Edits to a nanobody against Hfq

The target is the bacterial RNA-binding protein Hfq.

Target sequence: MQDPFLNTLRREKVPVTVFLVNGIKLQGVITSFDNYCLLLKNSVTQLVFKHAISTVMPSRNIHTGDEHHRDERPAPRSESSAPKDKE

Starting nanobody, numbered sequentially along the chain: QVQLVESGGGLVQAGGSLKVSCAASGRSISDFVMAWFRQAPGKEREFVSGIVGDSLTDYADSVKGRFTISRDNTKNTVSLQMDSLKPEDTAVYYCAAAPLRVMVIDDPNSYDYWGQGTQVTVSS

Computed backbone of the complex, before any changes:
Amino acid sequence: MQDPFLNTLRREKVPVTVFLVNGIKLQGVITSFDNYCLLLKNSVTQLVFKHAISTVMPSRNIHTGDEHHRDERPAPRSESSAPKDKE
Amino acid sequence: QVQLVESGGGLVQAGGSLKVSCAASGRSISDFVMAWFRQAPGKEREFVSGIVGDSLTDYADSVKGRFTISRDNTKNTVSLQMDSLKPEDTAVYYCAAAPLRVMVIDDPNSYDYWGQGTQVTVSS
Repeated sequence: MQDPFLNTLRREKVPVTVFLVNGIKLQGVITSFDNYCLLLKNSVTQLVFKHAISTVMPSRNIHTGDEHHRDERPAPRSESSAPKDKE
Repeated sequence: QVQLVESGGGLVQAGGSLKVSCAASGRSISDFVMAWFRQAPGKEREFVSGIVGDSLTDYADSVKGRFTISRDNTKNTVSLQMDSLKPEDTAVYYCAAAPLRVMVIDDPNSYDYWGQGTQVTVSS
């Protein structure tokens, strides 16, 4: 349901850098999100769509979830589905 | 092509509560970022609160914890519940809308459609 990574960043108010697919970088704290978008707050609040995000980089190490072993998928997928050209 | 009409303003004593509402017509509010701004005499409009989708909300620091924004897609309305009102909350409250897009939600220049405003007066 919720993304555990984003939920931890929001809950702990971790400063992040959000790299957009167009090369722009945004910095702030994720204050809320849903399946499609998030709010990123610094001196202003920006609405950002998840499909426009390349990477979310936390400023500090974080621990997502408190699950036991086997919580993480074993293989990294090289199918990172680079942005498809839109017609 | 969306029209916004605010209602629910009035006179209330400090410490009191008031709910203002914004009725939208022409299009569904689910297609928009919706926000409340306010303007006191001689001042610029300032952001009060915004809502995107069902649960993405933001509040100005001066109202956080006292005001609650909500929306009702069935009635096509956005409301602002204002509790613990102070004289400095006295202003004309404006409803604003912008189509869903990447934007700065607390900047009035991000919004395309505006209501006429409703006066809220908080007496000491």

All structures and binding outcomes described here are computed, and none has been measured.

(1) Once V52F and L56F are made, the binder is predicted to grip the target far more loosely than the starting design does. Both positions lie in CDR2. The new Phe52 keeps the contact with target Leu47 and adds Leu39, while Phe56 gives up target Cys37, Leu38 and Leu39, keeps Phe33 and Asp34, and reaches Ser32. Binder Asp58 also loses its hydrogen bond to target Thr45. The rings may be too bulky to share this surface, although neither can be blamed alone. The starting design remains the working design.

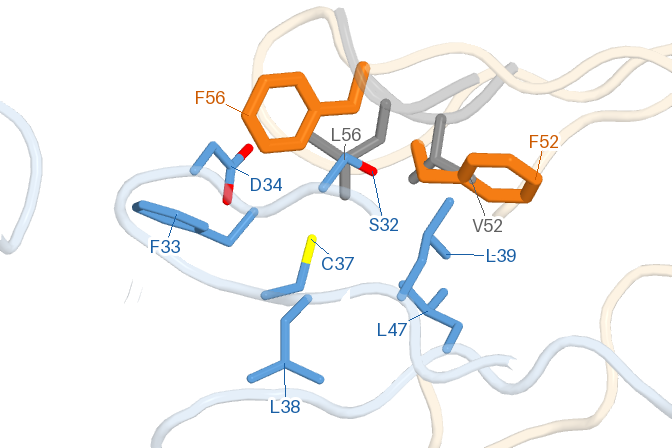
L56F and V52F near target Phe33, Asp34, Leu39 and Leu47, with old side chains in gray, new ones in orange and target residues in blue. These views use one predicted model apiece and draw its polar contacts as dashes; the text follows the consensus of the predictions, so the two can differ.

(2) Under the I105Q and D106M edits, interaction with the target is predicted to be strongly disfavoured. In the working design, CDR3 residue Ile105 rests against target Leu39 and Thr45 and shares a backbone hydrogen bond with Thr45. Its neighbour Asp106 touches target Val44 and Thr45 and hydrogen-bonds to the Thr45 backbone. The mutant cannot be placed reliably, so its contacts are unknown. Making a hydrophobic anchor polar while removing an adjacent hydrogen-bonding group plausibly undermines this attachment, and both edits are dropped.

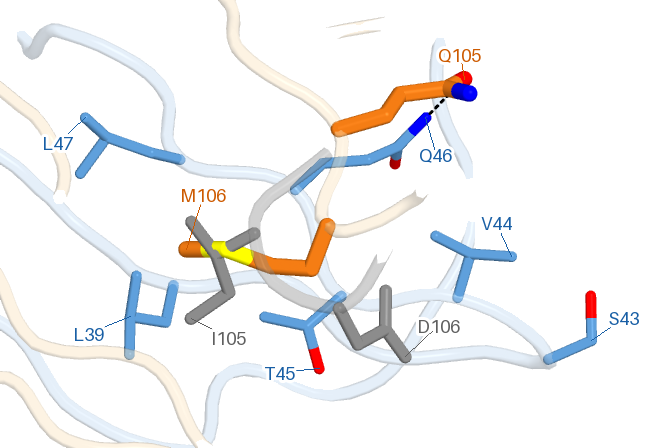
D106M and I105Q beside target Leu39, Val44 and Thr45.

(3) Versus the working design, the mutant with L56V and M103Y is probably the weaker binder. In CDR2, the shorter Val56 keeps target Phe33, Asp34, Cys37 and Leu39 but no longer reaches Leu38. In CDR3, Tyr103 preserves the backbone hydrogen bond that methionine makes with target Leu47. These modest changes do not reveal which edit is responsible, and the pair is set aside.

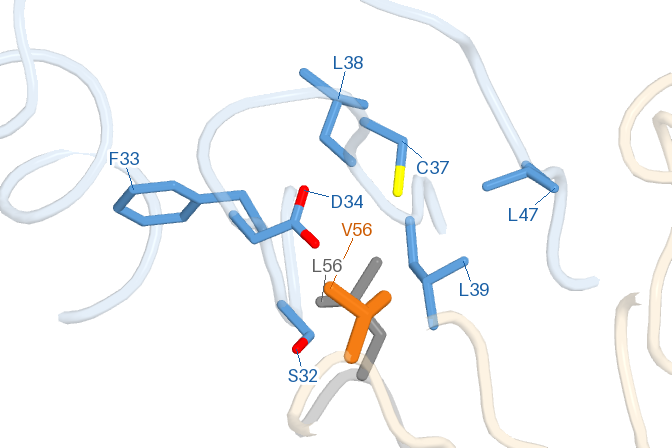
L56V among target Phe33, Asp34, Cys37, Leu38 and Leu39.

(4) With M103L and V104Q in CDR3, affinity probably sinks below that of the working design. Leu103 retains the backbone bond to target Leu47. Binder Val104 lies against target Val44 and Gln46, whereas its replacement keeps only Val44. A polar amide may cover this strand less well than a compact hydrophobic group, but the change at 103 could also contribute. Neither edit is kept.

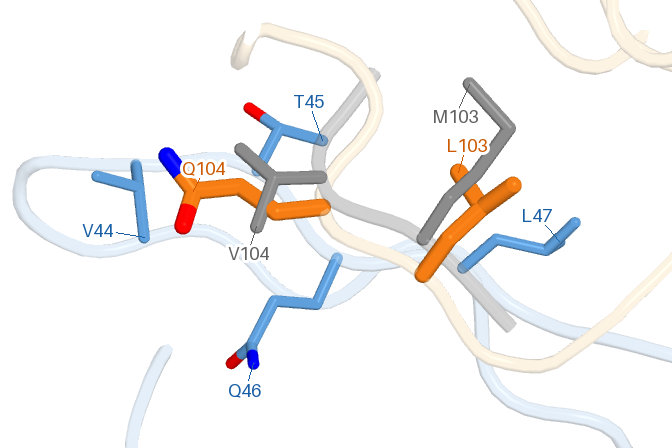
V104Q and M103L along target Val44, Thr45, Gln46 and Leu47.

(5) Computationally, the binder carrying L56V alone compares favourably with the working design. Val56 again meets target Phe33, Asp34, Cys37 and Leu39 without Leu38, and binder Leu100 in CDR3 now settles against target Phe49. The smaller side chain may let the loops seat more comfortably. The result also points to M103Y as the liability in mutant 3. L56V enters the working design.

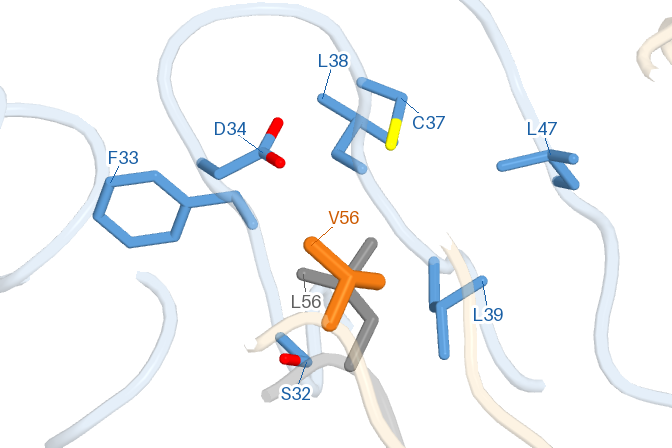
L56V facing target Phe33, Asp34, Cys37 and Leu39.

(6) Once R101Y and I105V are made in CDR3, the binder is expected to hold the target much more loosely than the working design does. Position 101 only grazes target Leu47 and Phe49, whether arginine or tyrosine. Val105 keeps the backbone bond to target Thr45 and touches Leu47, but loses Leu39. The extra carbon of isoleucine may be needed to reach that leucine, though the loss of the charge at 101 could matter too. Both edits are discarded.

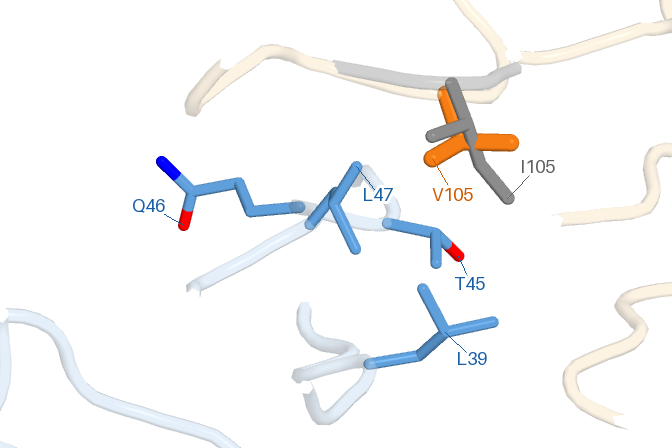
I105V near target Leu39, Thr45 and Leu47.

(7) Under the CDR2 edits G53D and V56Q, association with the target is predicted to be heavily disfavoured. Binder Gly53 has no stable target contact, while Val56 occupies the largely hydrophobic patch around target Phe33, Cys37 and Leu39. No dependable bound arrangement emerges for the mutant. Glutamine may suit that patch poorly, and aspartate may restrict the loop or be repelled by target Asp34. The working design is unchanged.

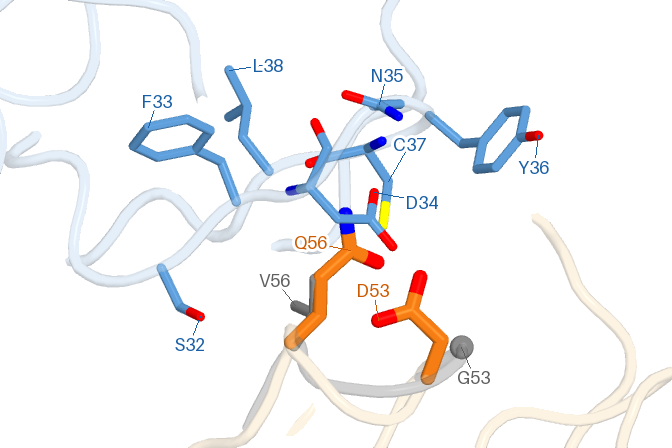
V56Q and G53D laid onto the earlier design's pose, near target Phe33, Asp34 and Cys37.

(8) Versus the working design, the mutant with V56L and V102I is probably an equally good binder. Leu56 adds target Ser32 and Leu38 to the contacts of valine. In CDR3, Ile102 skims target Leu47, Val48 and Phe49 as valine does, and also approaches Ala52. Binder Asp58 gains a salt bridge with target Lys41, while binder Leu100 and Met103 lose their packing against target Phe49 and Leu47, respectively. Gains and losses may cancel, and the edits are not adopted.

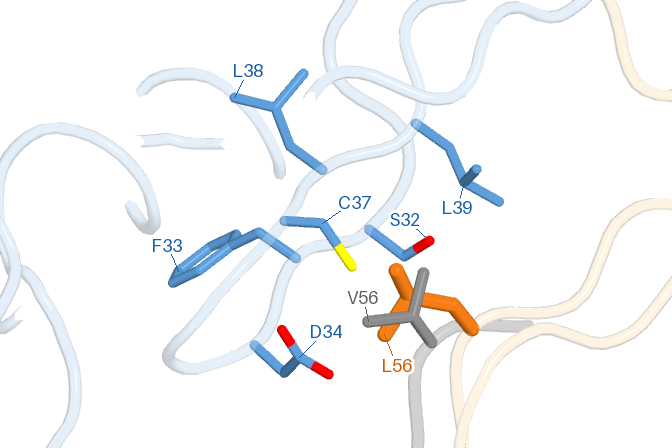
V56L beside target Ser32, Phe33, Asp34, Cys37, Leu38 and Leu39.

(9) With V56L and L100R, affinity probably falls below that of the working design. Leu56 again spreads to target Ser32 and Leu38. In CDR3, Arg100 trades the hydrophobic contact with target Phe49 for a salt bridge to target Asp34. An exposed ion pair competes with water and may be poor compensation, but undoing the favourable L56V could itself explain the decline. Neither edit is retained.

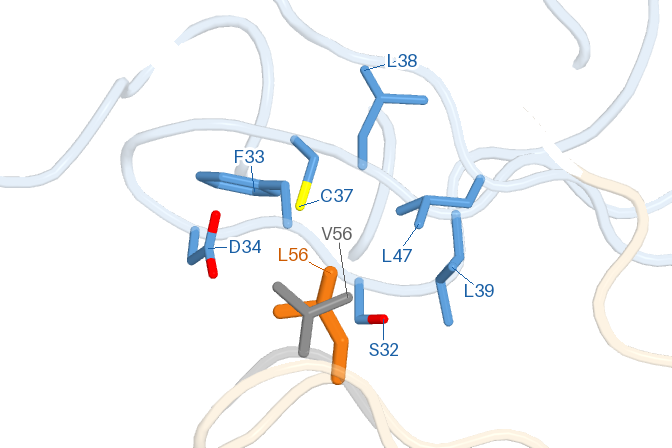
V56L with target Ser32, Phe33, Asp34, Leu38 and Leu39.

(10) Computationally, the binder carrying I29S binds comparably to the working design. This CDR1 position has no persistent contact with the target as either isoleucine or serine, which probably explains why so large a change in size and polarity is tolerated. The working design keeps Ile29.

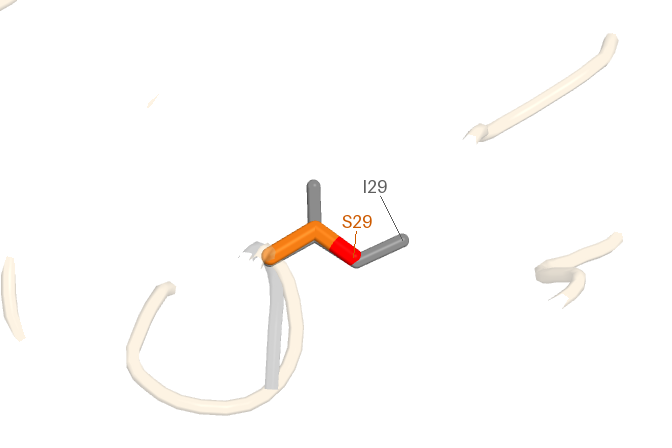
I29S, with no target residue close enough to be drawn.

(11) Once V56L and V104L are made, the modelled grip is looser than that of the working design. Leu56 makes its broader set of contacts, and Leu104 reaches target Gln46 as well as Val44, the only partner of Val104 in the working design. The salt bridge between binder Asp58 and target Lys41 reappears. These added contacts do not explain the decline, which may simply reflect the return to leucine at 56. Both valines stay.

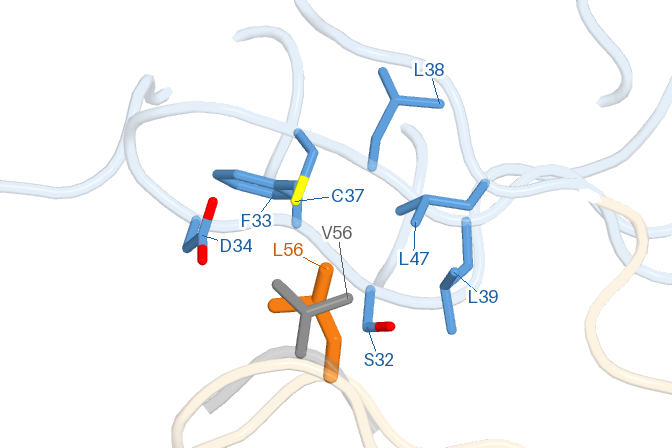
V56L against target Phe33, Asp34, Cys37, Leu38 and Leu39.

(12) Under the F32Y and V102T edits, interaction with the target is predicted to be favoured. Binder position 32, in CDR1, makes no lasting target contact with either ring. In CDR3, Val102 only brushes target Leu47, Val48 and Phe49, whereas Thr102 sits against Val48 and hydrogen-bonds to the Phe49 backbone. Threonine offers a hydroxyl within much the same shape as valine, making it the likelier source of the gain, though the edits are not separated. Both join the working design.

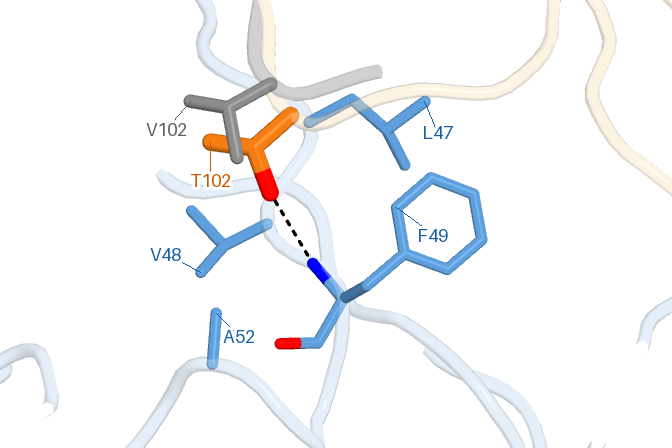
V102T beside target Leu47, Val48 and Phe49.

(13) Versus the working design, the mutant with T57I and T102M is probably the stronger binder. In CDR2, Thr57 lies only lightly against target Ser32 and Leu39, whereas Ile57 hydrogen-bonds to Ser32 through its backbone. Met102 gives up the hydrogen bond of threonine but extends across target Leu47, Val48, Phe49 and Ala52. A long, flexible, nonpolar chain appears well suited to this surface, even though binder Asp58 loses contact with target Leu39, and binder Met103 and Ile105 lose their packing against target Leu47. Both edits are carried forward.

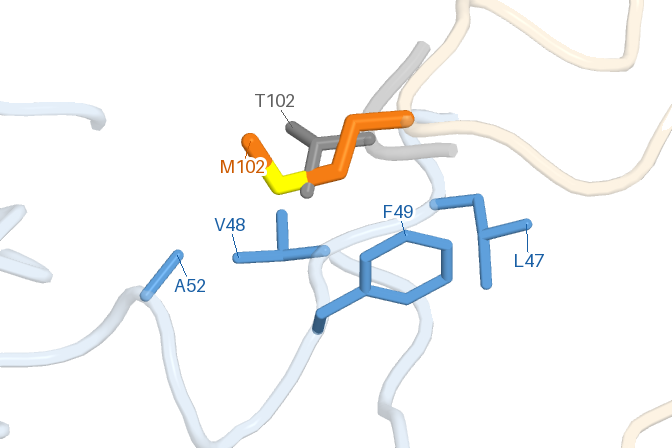
T102M with target Leu47, Val48, Phe49 and Ala52.

(14) With M103V, affinity probably drops below that of the working design. The backbone bond to target Leu47 survives, so the contacts offer no direct explanation. Tyrosine, leucine and now valine at this position all occur in mutants predicted to be weaker, suggesting that the slender, unbranched methionine best accommodates this part of CDR3. Met103 is retained.

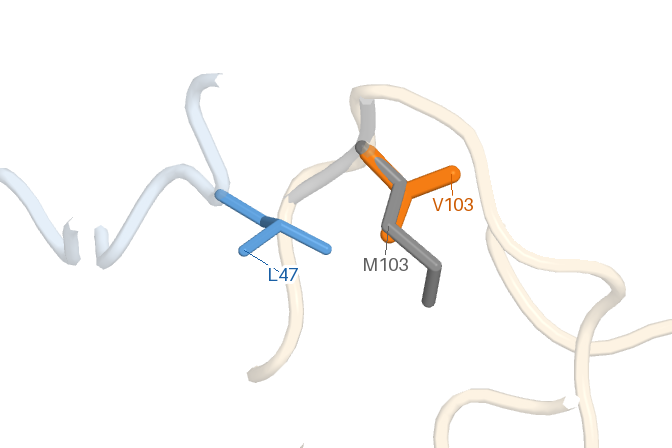
M103V next to target Leu47.

(15) Computationally, the binder carrying I57T binds about as well as the working design. Restoring threonine removes the backbone bond to target Ser32, leaving faint contacts with Ser32 and Leu39, and binder Met102 slips off target Leu47. Since the reversal has no clear cost, the gain in mutant 13 probably comes mainly from T102M. Ile57 remains in the working design.

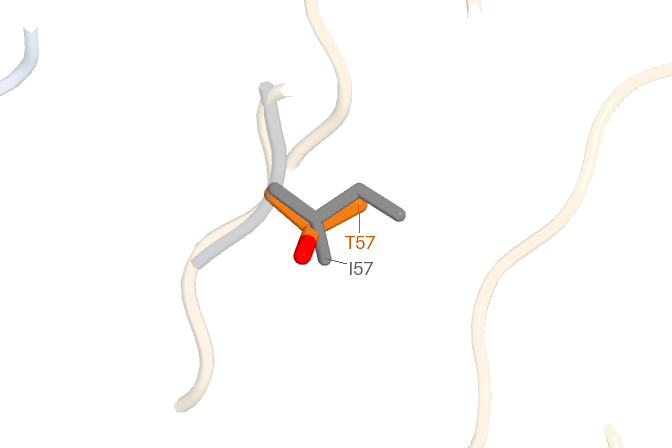
I57T, shown with no target residue in drawing range.

(16) Once D58K and I105F are made, the binder is predicted to grip less tightly than the working design does. In CDR2, Lys58 touches target Thr45 without the hydrogen bond of aspartate, and brings a positive charge near target Lys41. Phe105 keeps the contacts of isoleucine and adds target Leu47, but binder Met102 loses target Leu47, Phe49 and Ala52. Binder Asp54 and Ser55 gain backbone hydrogen bonds to target Asp34, apparently without repaying these losses. The ring may displace CDR3, though the charge reversal is also suspect. Neither edit is kept.

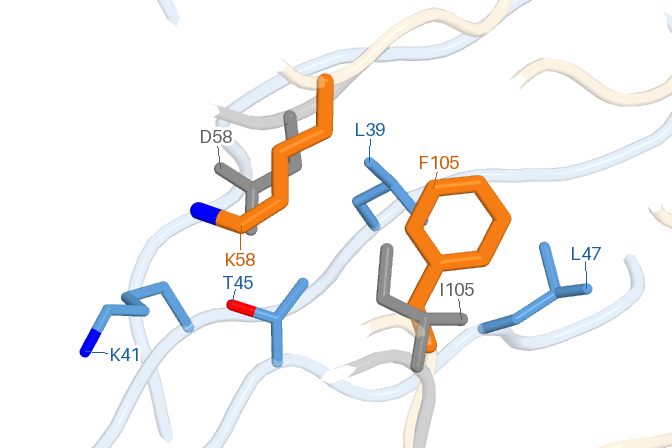
I105F and D58K near target Leu39, Lys41, Thr45 and Leu47.

(17) Under the D58L and M103Y edits, interaction with the target is expected to be sharply disfavoured. Leu58 lies against target Thr45, but its hydrocarbon side chain cannot replace the hydrogen bond of aspartate. Tyr103 keeps the backbone bond to target Leu47, yet is already implicated by mutant 3. The two costs probably add together, and the working design stands.

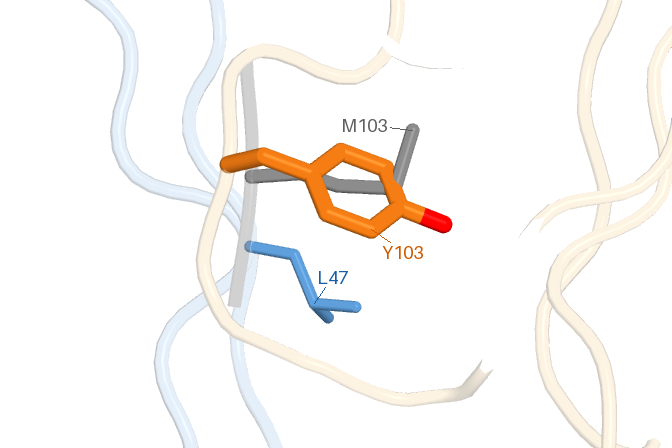
M103Y alongside target Leu47.

(18) Versus the working design, the mutant with R101L and V104W is probably a far weaker binder. Leu101 remains as peripheral to target Leu47 and Phe49 as arginine is. Trp104 adds target Gln46 to the Val44 contact, and binder Met103 regains packing against target Leu47. However, binder Leu100 leaves target Phe49, and binder Met102 loses target Leu47 and Ala52. The large indole may shift CDR3, or Arg101 may matter more than its contacts suggest, since mutant 6 also lacks it. Both edits are rejected.

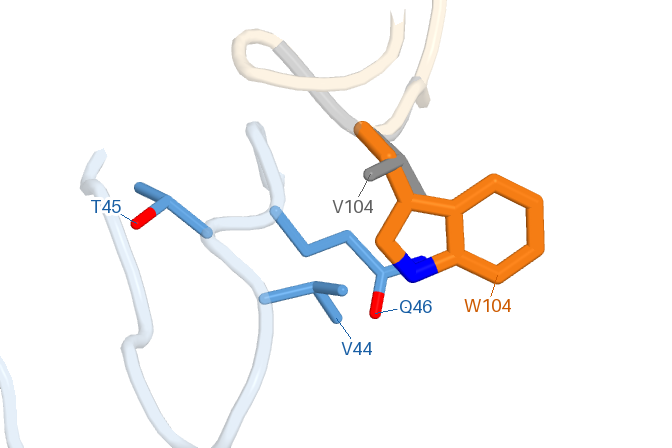
V104W beside target Val44, Thr45 and Gln46.

(19) With I105P and D106Q, affinity probably sinks far below that of the working design. Proline has no backbone amide hydrogen to donate, and Pro105 loses the bond to target Thr45, meeting Gln46 and Leu47 in place of Leu39 and Thr45. Gln106 only skims Thr45, without the hydrogen bond or Val44 contact of aspartate. Binder Asp58 also loses its bond to Thr45, and binder Met102 moves from target Phe49 and Ala52 towards Leu20. The pairing along the target strand appears to unravel, and neither edit is adopted.

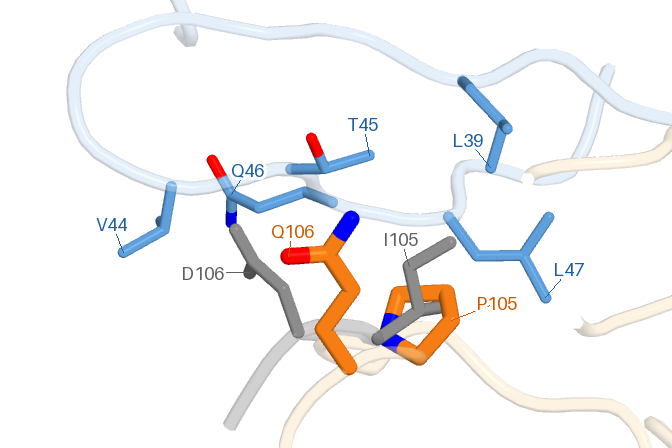
I105P and D106Q near target Leu39, Val44, Thr45, Gln46 and Leu47.

The best design overall is mutant 13, which differs from the start by F32Y, L56V, T57I and V102M. It is predicted to bind far better than the starting nanobody, and its interface is modelled with confidence.

Final sequence: QVQLVESGGGLVQAGGSLKVSCAASGRSISDYVMAWFRQAPGKEREFVSGIVGDSVIDYADSVKGRFTISRDNTKNTVSLQMDSLKPEDTAVYYCAAAPLRMMVIDDPNSYDYWGQGTQVTVSS

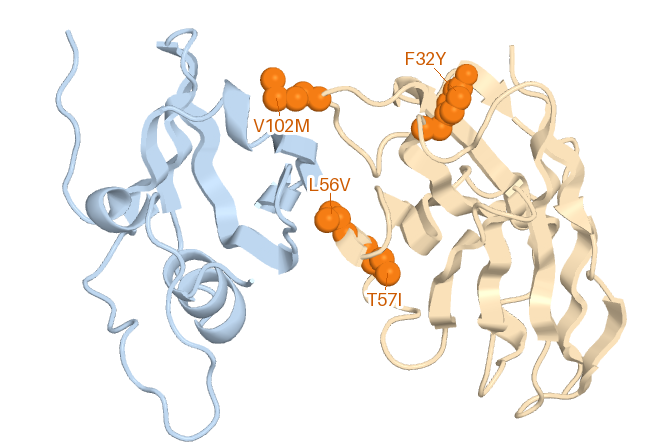
The final complex, with the target in pale blue, the binder in pale orange and the side chains that differ from the start as orange spheres.

Against Hfq, the predictions favour a CDR3 that runs along the target strand, with backbone hydrogen bonds from binder Met103 to target Leu47 and from binder Ile105 to target Thr45. Side chains appear to matter even where those bonds persist: methionine is preferred at 103, and the best design keeps a compact valine at 104 against target Val44 and an isoleucine at 105 that reaches target Leu39. Binder Asp58 and Asp106 supply further hydrogen bonds around target Thr45.

Around this core, the predictions favour hydrophobic groups of the right size. Binder position 102 does best with a long, flexible methionine across target Leu47, Val48, Phe49 and Ala52, with binder Leu100 also covering Phe49. In CDR2, position 56 prefers valine to leucine against target Phe33, Asp34, Cys37 and Leu39, while binder Val52 meets target Leu47. Binder positions 29 and 57 tolerate the alternatives tried.

The predictions argue against aromatic rings at binder positions 52, 56 and 103 to 105, glutamine at 56, 104 or 105, proline at 105, and replacement of Asp58, Arg101 or Asp106. Most of these cautions rest on paired edits and are less certain for any single position. Extra contacts or a new salt bridge do not by themselves improve predicted binding, and the favoured designs are those that preserve the strand pairing while fitting the nonpolar surface beside it.